# Reading a nanobody interface on the ribonuclease VapC

The target is an archaeal VapC ribonuclease, or possibly one domain of it. Its binding site combines helical residues, including Glu28, Leu32, Lys67 and Arg70, with the loop from Leu71 to Thr73.

Target sequence: MIAVDSNIWIYYLDPTTEEHEKVKSELERVILSEEILTSTIIWMEVSHYLFKVSRLPRGELGGMIKKLLRLSTLRVADFDFAMLNESLDMLSERYRGRIGGRDATILAMMQDFGVKRIMTHDKGFKGLGLEVIDPV

Starting nanobody: QVQLQESGGGLVQAGGSLRLSCAASGIDFSNYELAWYRQTPGKQRERIAIIFSDGSAIYVDSVKGRFTISRDDAKNTMYLQMNSLIPEDTAVYYCNLAVYDGGDRRNFWGRGTQVTVSS

This is the structural model for those sequences.
Amino acid sequence: MIAVDSNIWIYYLDPTTEEHEKVKSELERVILSEEILTSTIIWMEVSHYLFKVSRLPRGELGGMIKKLLRLSTLRVADFDFAMLNESLDMLSERYRGRIGGRDATILAMMQDFGVKRIMTHDKGFKGLGLEVIDPV
Amino acid sequence: QVQLQESGGGLVQAGGSLRLSCAASGIDFSNYELAWYRQTPGKQRERIAIIFSDGSAIYVDSVKGRFTISRDDAKNTMYLQMNSLIPEDTAVYYCNLAVYDGGDRRNFWGRGTQVTVSS
């Protein structure tokens, strides 16, 4: 099981980015070969960005997002009150000053599922004891 | 009560073609992701192609350009067109229906169909 960060989903879904082709190749291989861990809060971030910047028609963009959310190997975790508390513990104690709030939500999710692998273009995940895969 | 039935497997020479079919009963495919998997002896079952409800598809690199997944929702049937077959394509092929309803994920499988590619 591998976690996939919001920036990877954004590059996959926005074909105008320079990163799109590299991300598409690697992410589609992962979609076919293993379970992907994600969360409801990641997809609100992805949706917020894409509806703000995409040149695609809004109905088409919404359809693409919903299509990905139906993937059989996609494990969508709810970002609930317990995970919020864990995220706050990561911000205040465990990773104090090393991570932002968005990164803490991902780390909390990964801890809850025992996942140590993440696909991301964010360098902030390096040096946290995780296997970081950057397709870019 | 959901049942999936593959057909169209068999023996074929390298360079040949086969078309697999997967018919469903007890559920309507039209809103769901469908996939083909294959399994060789002693290996885990591998997902080789996905087709979404809008007809778009994703393939593993080993079959891109040779295999085409398609769906006919009116017939409740999925297909796999397999061209330019090679001995490495020899496997049991399974159809898969994935049902996701907000947090619960259920997978339904066919019994499989054997494809054997001779050199």

All structures and changes in binding described here come from computation, not experiment. Residues are numbered sequentially along each chain, without an antibody numbering scheme. Each variant is built on the current lead, the best design so far, and compared with it.

## Variant 1

Q: What follows from changing the binder's isoleucine 50 to proline in CDR2?

A: It comes out behind in the prediction and is dropped. Ile50 rests against target Leu32, whereas the proline variant yields no reliable bound structure. Proline lacks a backbone NH and may distort the strand supporting this contact.

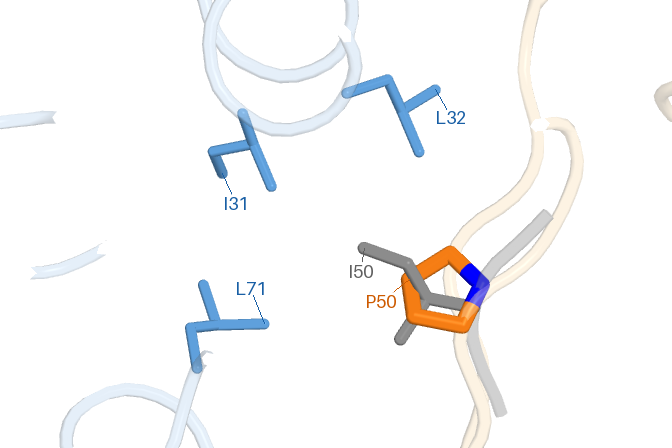
Isoleucine 50 to proline near target Ile31, Leu32 and Leu71, with the old side chain gray, the new one orange and target residues blue. The close-ups each come from a single predicted structure, whose polar contacts are dashed; the text follows the consensus of the predictions, so the two can differ.

## Variant 2

Q: How does the binder fare with glutamate 33 to valine in CDR1?

A: The modelled interaction gets stronger, making this the current lead. Glu33 lies against target Leu71 and Ser72 and hydrogen-bonds to the serine, while valine leans on target Arg70. Binder Phe52 also gains contact with target Leu68, and binder Asp54 forms a salt bridge with target Lys67. A compact nonpolar side chain probably lets the surfaces settle together better.

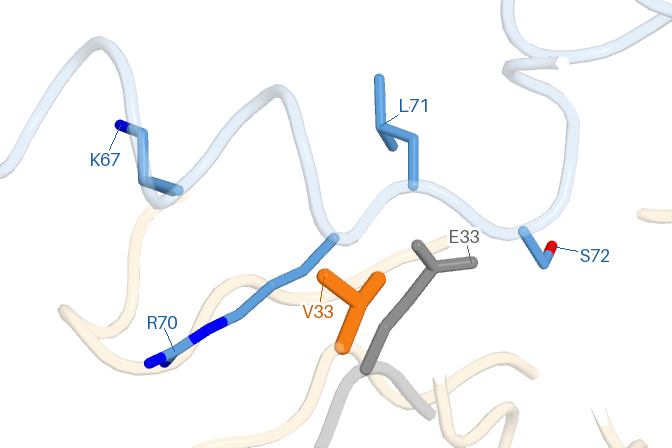
Glutamate 33 to valine, with target Lys67, Arg70, Leu71 and Ser72.

## Variant 3

Q: What is the effect of the CDR1 replacement asparagine 31 to aspartate?

A: Computed binding is essentially unchanged, so the current lead stays. Both residues hydrogen-bond to target Arg70 through their own backbone, which may explain why the added charge matters little.

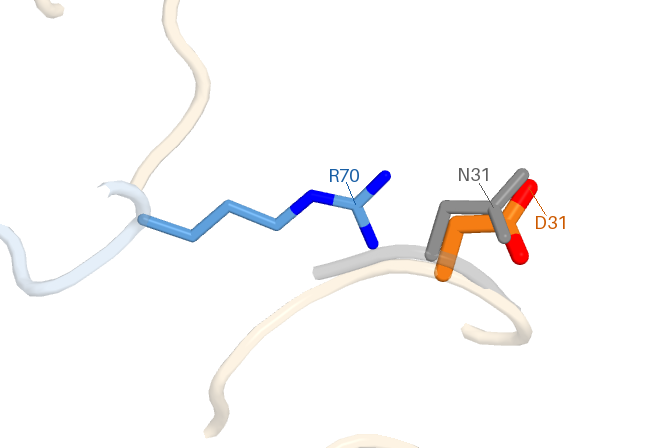
Asparagine 31 to aspartate, beside target Arg70.

## Variant 4

Q: What happens when serine 56 to tyrosine in CDR2 accompanies arginine 105 to lysine in CDR3?

A: The pair is predicted to be tolerated, without advantage, and is not kept. Ser56 hydrogen-bonds to target Lys67, while tyrosine touches and bonds to target Glu28. Lysine stays against target Ser72 and bonds to its backbone, replacing arginine's bonds to the backbone of target Leu71 and Leu74. Binder Tyr100 picks up a bond to that Leu74 backbone. These exchanges may balance, but the replacements cannot be judged separately.

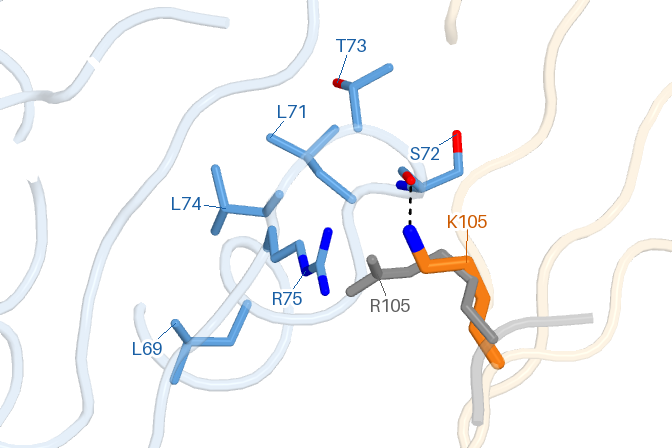
Arginine 105 to lysine, with target Leu69 and Leu71 through Arg75.

## Variant 5

Q: What does the model make of serine 53 to arginine in CDR2?

A: Computed binding goes down, and serine stays. Ser53 has no lasting contact with the target, but arginine brings a positive charge close to target Arg70, and binder Phe52 loses its contact with target Leu68. Repulsion is a plausible cause.

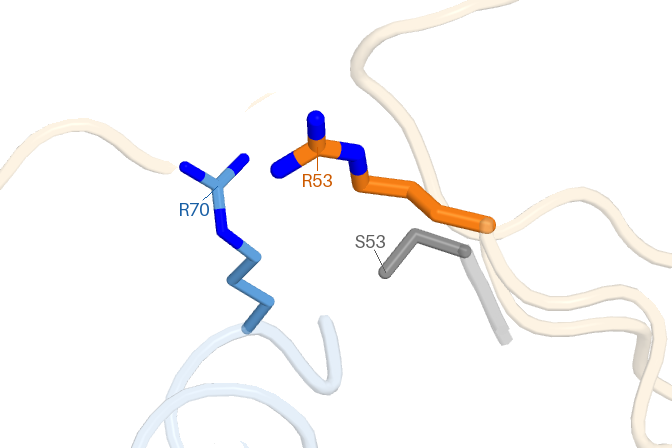
Serine 53 to arginine, near target Arg70.

## Variant 6

Q: How does tyrosine 100 to valine in CDR3 compare?

A: It comes out ahead in the prediction and becomes the current lead. Tyrosine only grazes target Leu69 and Val76, whereas valine nestles against target Arg70 and Ser72. Binder Tyr32 now rests on that arginine too, and binder Asp101 forms a salt bridge with it.

There are costs: binder Arg47 loses its bond to target Ser72, and binder Arg105 loses its bonds to the backbone of target Leu71 and Leu74 while approaching the like-charged target Arg75. The closer fit around Arg70 apparently outweighs them.

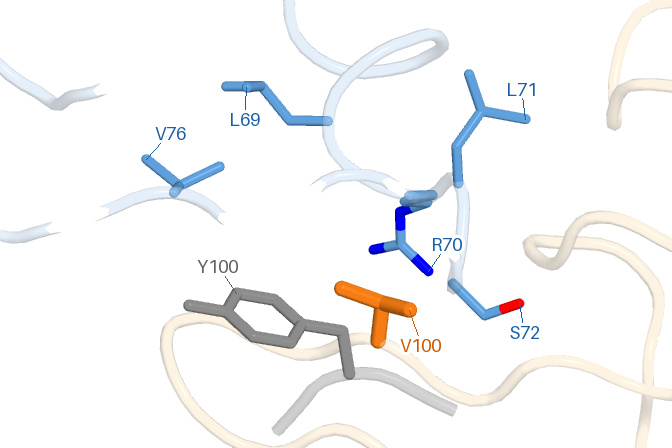
Tyrosine 100 to valine, with target Leu69, Arg70, Leu71, Ser72 and Val76.

## Variant 7

Q: What results from phenylalanine 52 to leucine in CDR2?

A: This variant is far less likely to bind, by the model, and is discarded. The ring spans target Lys67, Leu68 and Leu71, but leucine reaches only Leu71. Binder Tyr32 also leaves target Arg70, and binder Arg47 loses bonds to target Thr73 and the Ile31 backbone. Nonpolar character alone seems insufficient without the ring's breadth.

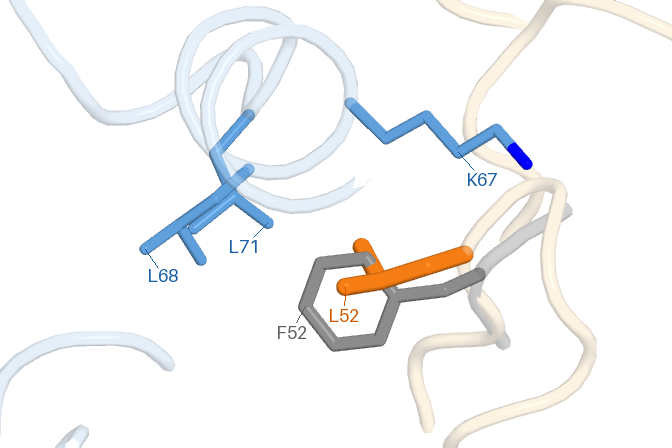
Phenylalanine 52 to leucine, with target Lys67, Leu68 and Leu71.

## Variant 8

Q: How does the design respond to alanine 98 to glutamate together with arginine 105 to proline, both in CDR3?

A: Computed binding goes up, and both replacements enter the current lead. Alanine simply touches target Ser72, while glutamate also hydrogen-bonds to its side chain and backbone. Proline rests against the same serine, giving up arginine's bond to its backbone but removing a positive charge near target Arg75. The new bonds, the relief of repulsion or both could be responsible.

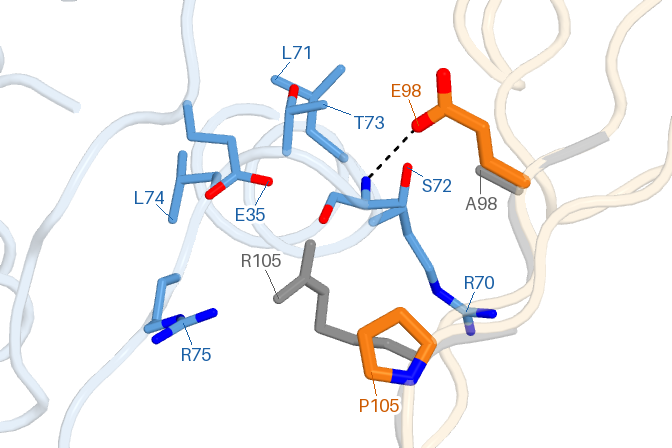
Arginine 105 to proline and alanine 98 to glutamate, with target Glu35 and Arg70 through Arg75.

## Variant 9

Q: What comes of changing the binder's glutamate 98 to tyrosine?

A: The modelled interaction gets much weaker, so glutamate remains. Tyrosine lies across target Arg70, Leu71 and Ser72 without glutamate's hydrogen bonds to the serine. Binder Val33 loses target Leu71, and binder Val100 loses both its Ser72 contact and its backbone bond to target Arg70. New bonds from binder Asn31 and Arg47 do not compensate. The bulky ring probably crowds its neighbors.

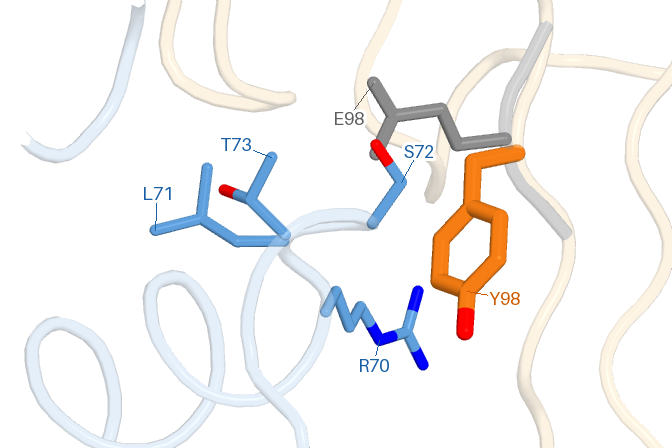
Glutamate 98 to tyrosine, with target Arg70 through Thr73.

## Variant 10

Q: Where does valine 33 to asparagine leave the binder?

A: The replacement is predicted to be damaging and is set aside. Valine now sits against target Arg70 and Leu71, and asparagine trades that packing for a bond to the backbone of target Lys67. Binder Asn31 gains a backbone bond to target Arg70, but binder Tyr32 and Val100 lose interactions there, and binder Arg47 leaves target Leu32. As with glutamate, a polar group seems to fit less well.

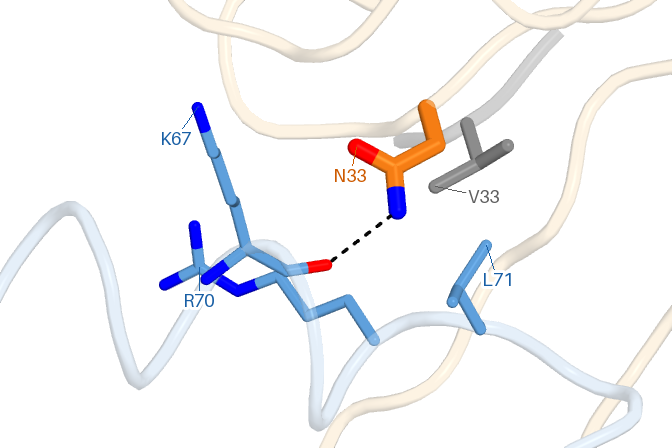
Valine 33 to asparagine, with target Lys67, Arg70 and Leu71.

## Variant 11

Q: What does tyrosine 32 to histidine do in CDR1?

A: It finishes about level in the prediction, and tyrosine is retained. Tyrosine lies against target Arg70, which the smaller histidine only brushes. That contact may therefore contribute little by itself.

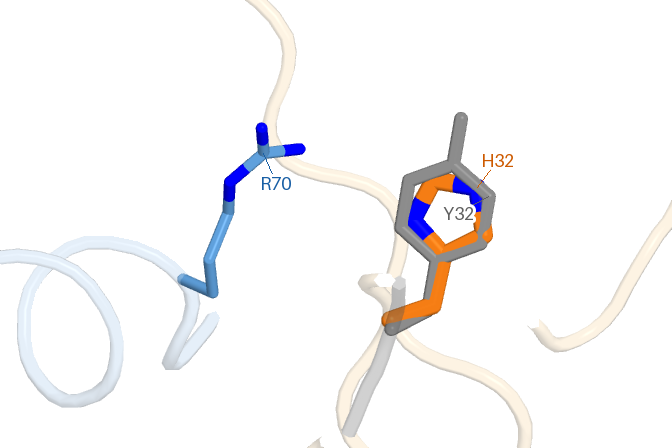
Tyrosine 32 to histidine, beside target Arg70.

## Variant 12

Q: What is the outcome of tyrosine 59 to phenylalanine in CDR2 with asparagine 107 to arginine in CDR3?

A: The modelled interaction holds roughly steady, and neither is carried forward. Either ring at position 59 scarcely reaches target Leu32. Arginine keeps asparagine's hydrogen bond to target Ser72 and adds a bond to its backbone, with no evident benefit to the pair.

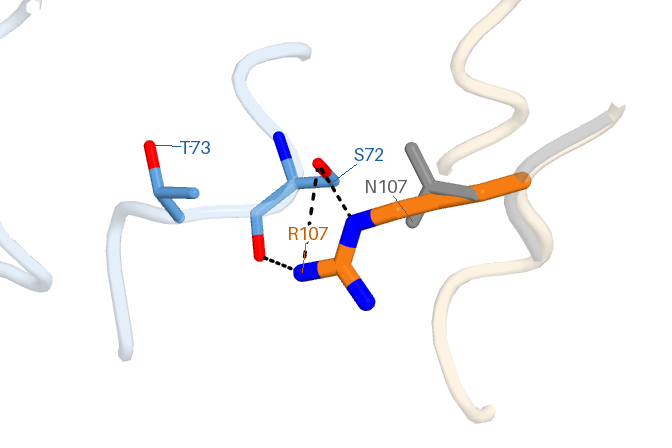
Asparagine 107 to arginine, with target Ser72 and Thr73.

## Variant 13

Q: What happens with the binder's phenylalanine 52 to glutamate?

A: It falls far behind in the prediction, so phenylalanine stays. The ring covers target Lys67, Leu68 and Leu71, while with glutamate the model finds no dependable binding arrangement. Despite the nearby lysine, a carboxylate is probably a poor substitute for a broad surface against the leucines.

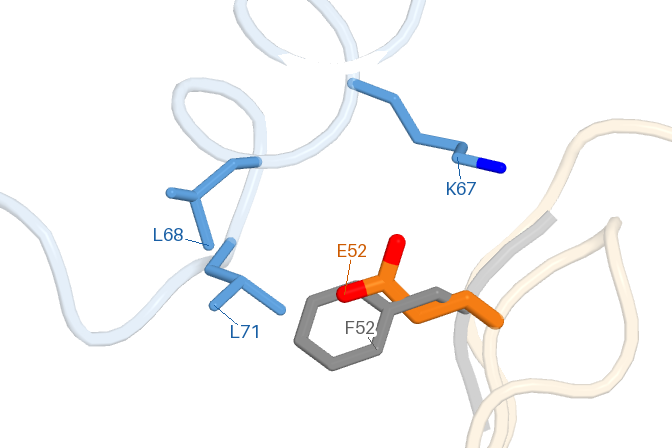
Phenylalanine 52 to glutamate, with target Lys67, Leu68 and Leu71.

## Variant 14

Q: How does isoleucine 58 to valine in CDR2 perform?

A: The variant is less likely to bind, by the model, and is not adopted. Isoleucine touches target Glu28, Ile31 and Leu32. Valine, one carbon shorter, no longer reaches Ile31, which suggests that length matters on this helix.

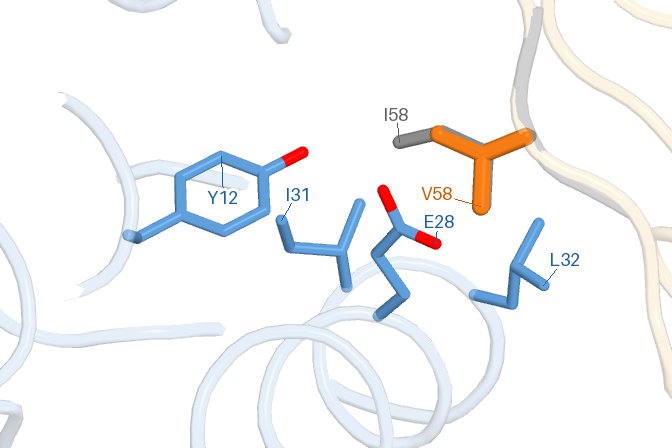
Isoleucine 58 to valine, with target Tyr12, Glu28, Ile31 and Leu32.

## Variant 15

Q: What follows from the binder's valine 33 to threonine?

A: Computed binding goes down sharply, and valine is kept. Threonine loses valine's contact with target Arg70 and only skims target Leu71. Binder Tyr32 and Val100 lose interactions with that arginine, and binder Arg47 loses its bond to the backbone of target Ile31. Since threonine resembles valine in shape, its hydroxyl is the likely problem, though the contacts do not explain why it fares worse than asparagine.

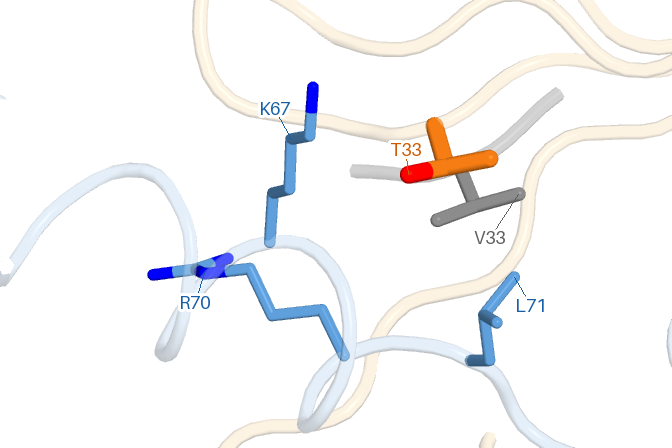
Valine 33 to threonine, with target Lys67, Arg70 and Leu71.

## The resulting design

The best design is variant 8, which comes out far ahead of the start in the prediction and has a confidently modelled interface. It carries glutamate 33 to valine, alanine 98 to glutamate, tyrosine 100 to valine and arginine 105 to proline.

Final nanobody: QVQLQESGGGLVQAGGSLRLSCAASGIDFSNYVLAWYRQTPGKQRERIAIIFSDGSAIYVDSVKGRFTISRDDAKNTMYLQMNSLIPEDTAVYYCNLEVVDGGDPRNFWGRGTQVTVSS

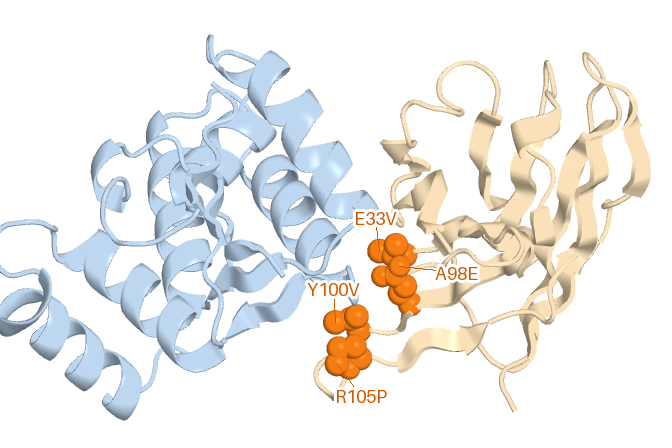
The whole final complex, with the target pale blue, the binder pale orange and side chains that differ from the start as orange spheres.

## What this target wants

The predictions favor well-fitted nonpolar side chains at the center of the interface: an aromatic ring at binder position 52 over target Lys67, Leu68 and Leu71, and compact valines at binder positions 33 and 100 around target Arg70. On the helix bearing target Leu32, they favor keeping isoleucine at binder positions 50 and 58.

Polar contacts surround this packing. Binder Asp54 and Ser56 engage target Lys67, and framework Arg47 bonds to target Thr73 and the Ile31 backbone. Target Ser72 is met by binder Asn107 and by Glu98 and Pro105, which are favored as a pair.

The predictions argue against polar residues at binder position 33, leucine or glutamate at 52, proline at 50, a shorter side chain at 58, a bulky ring at 98, and a positive charge at 53 facing target Arg70.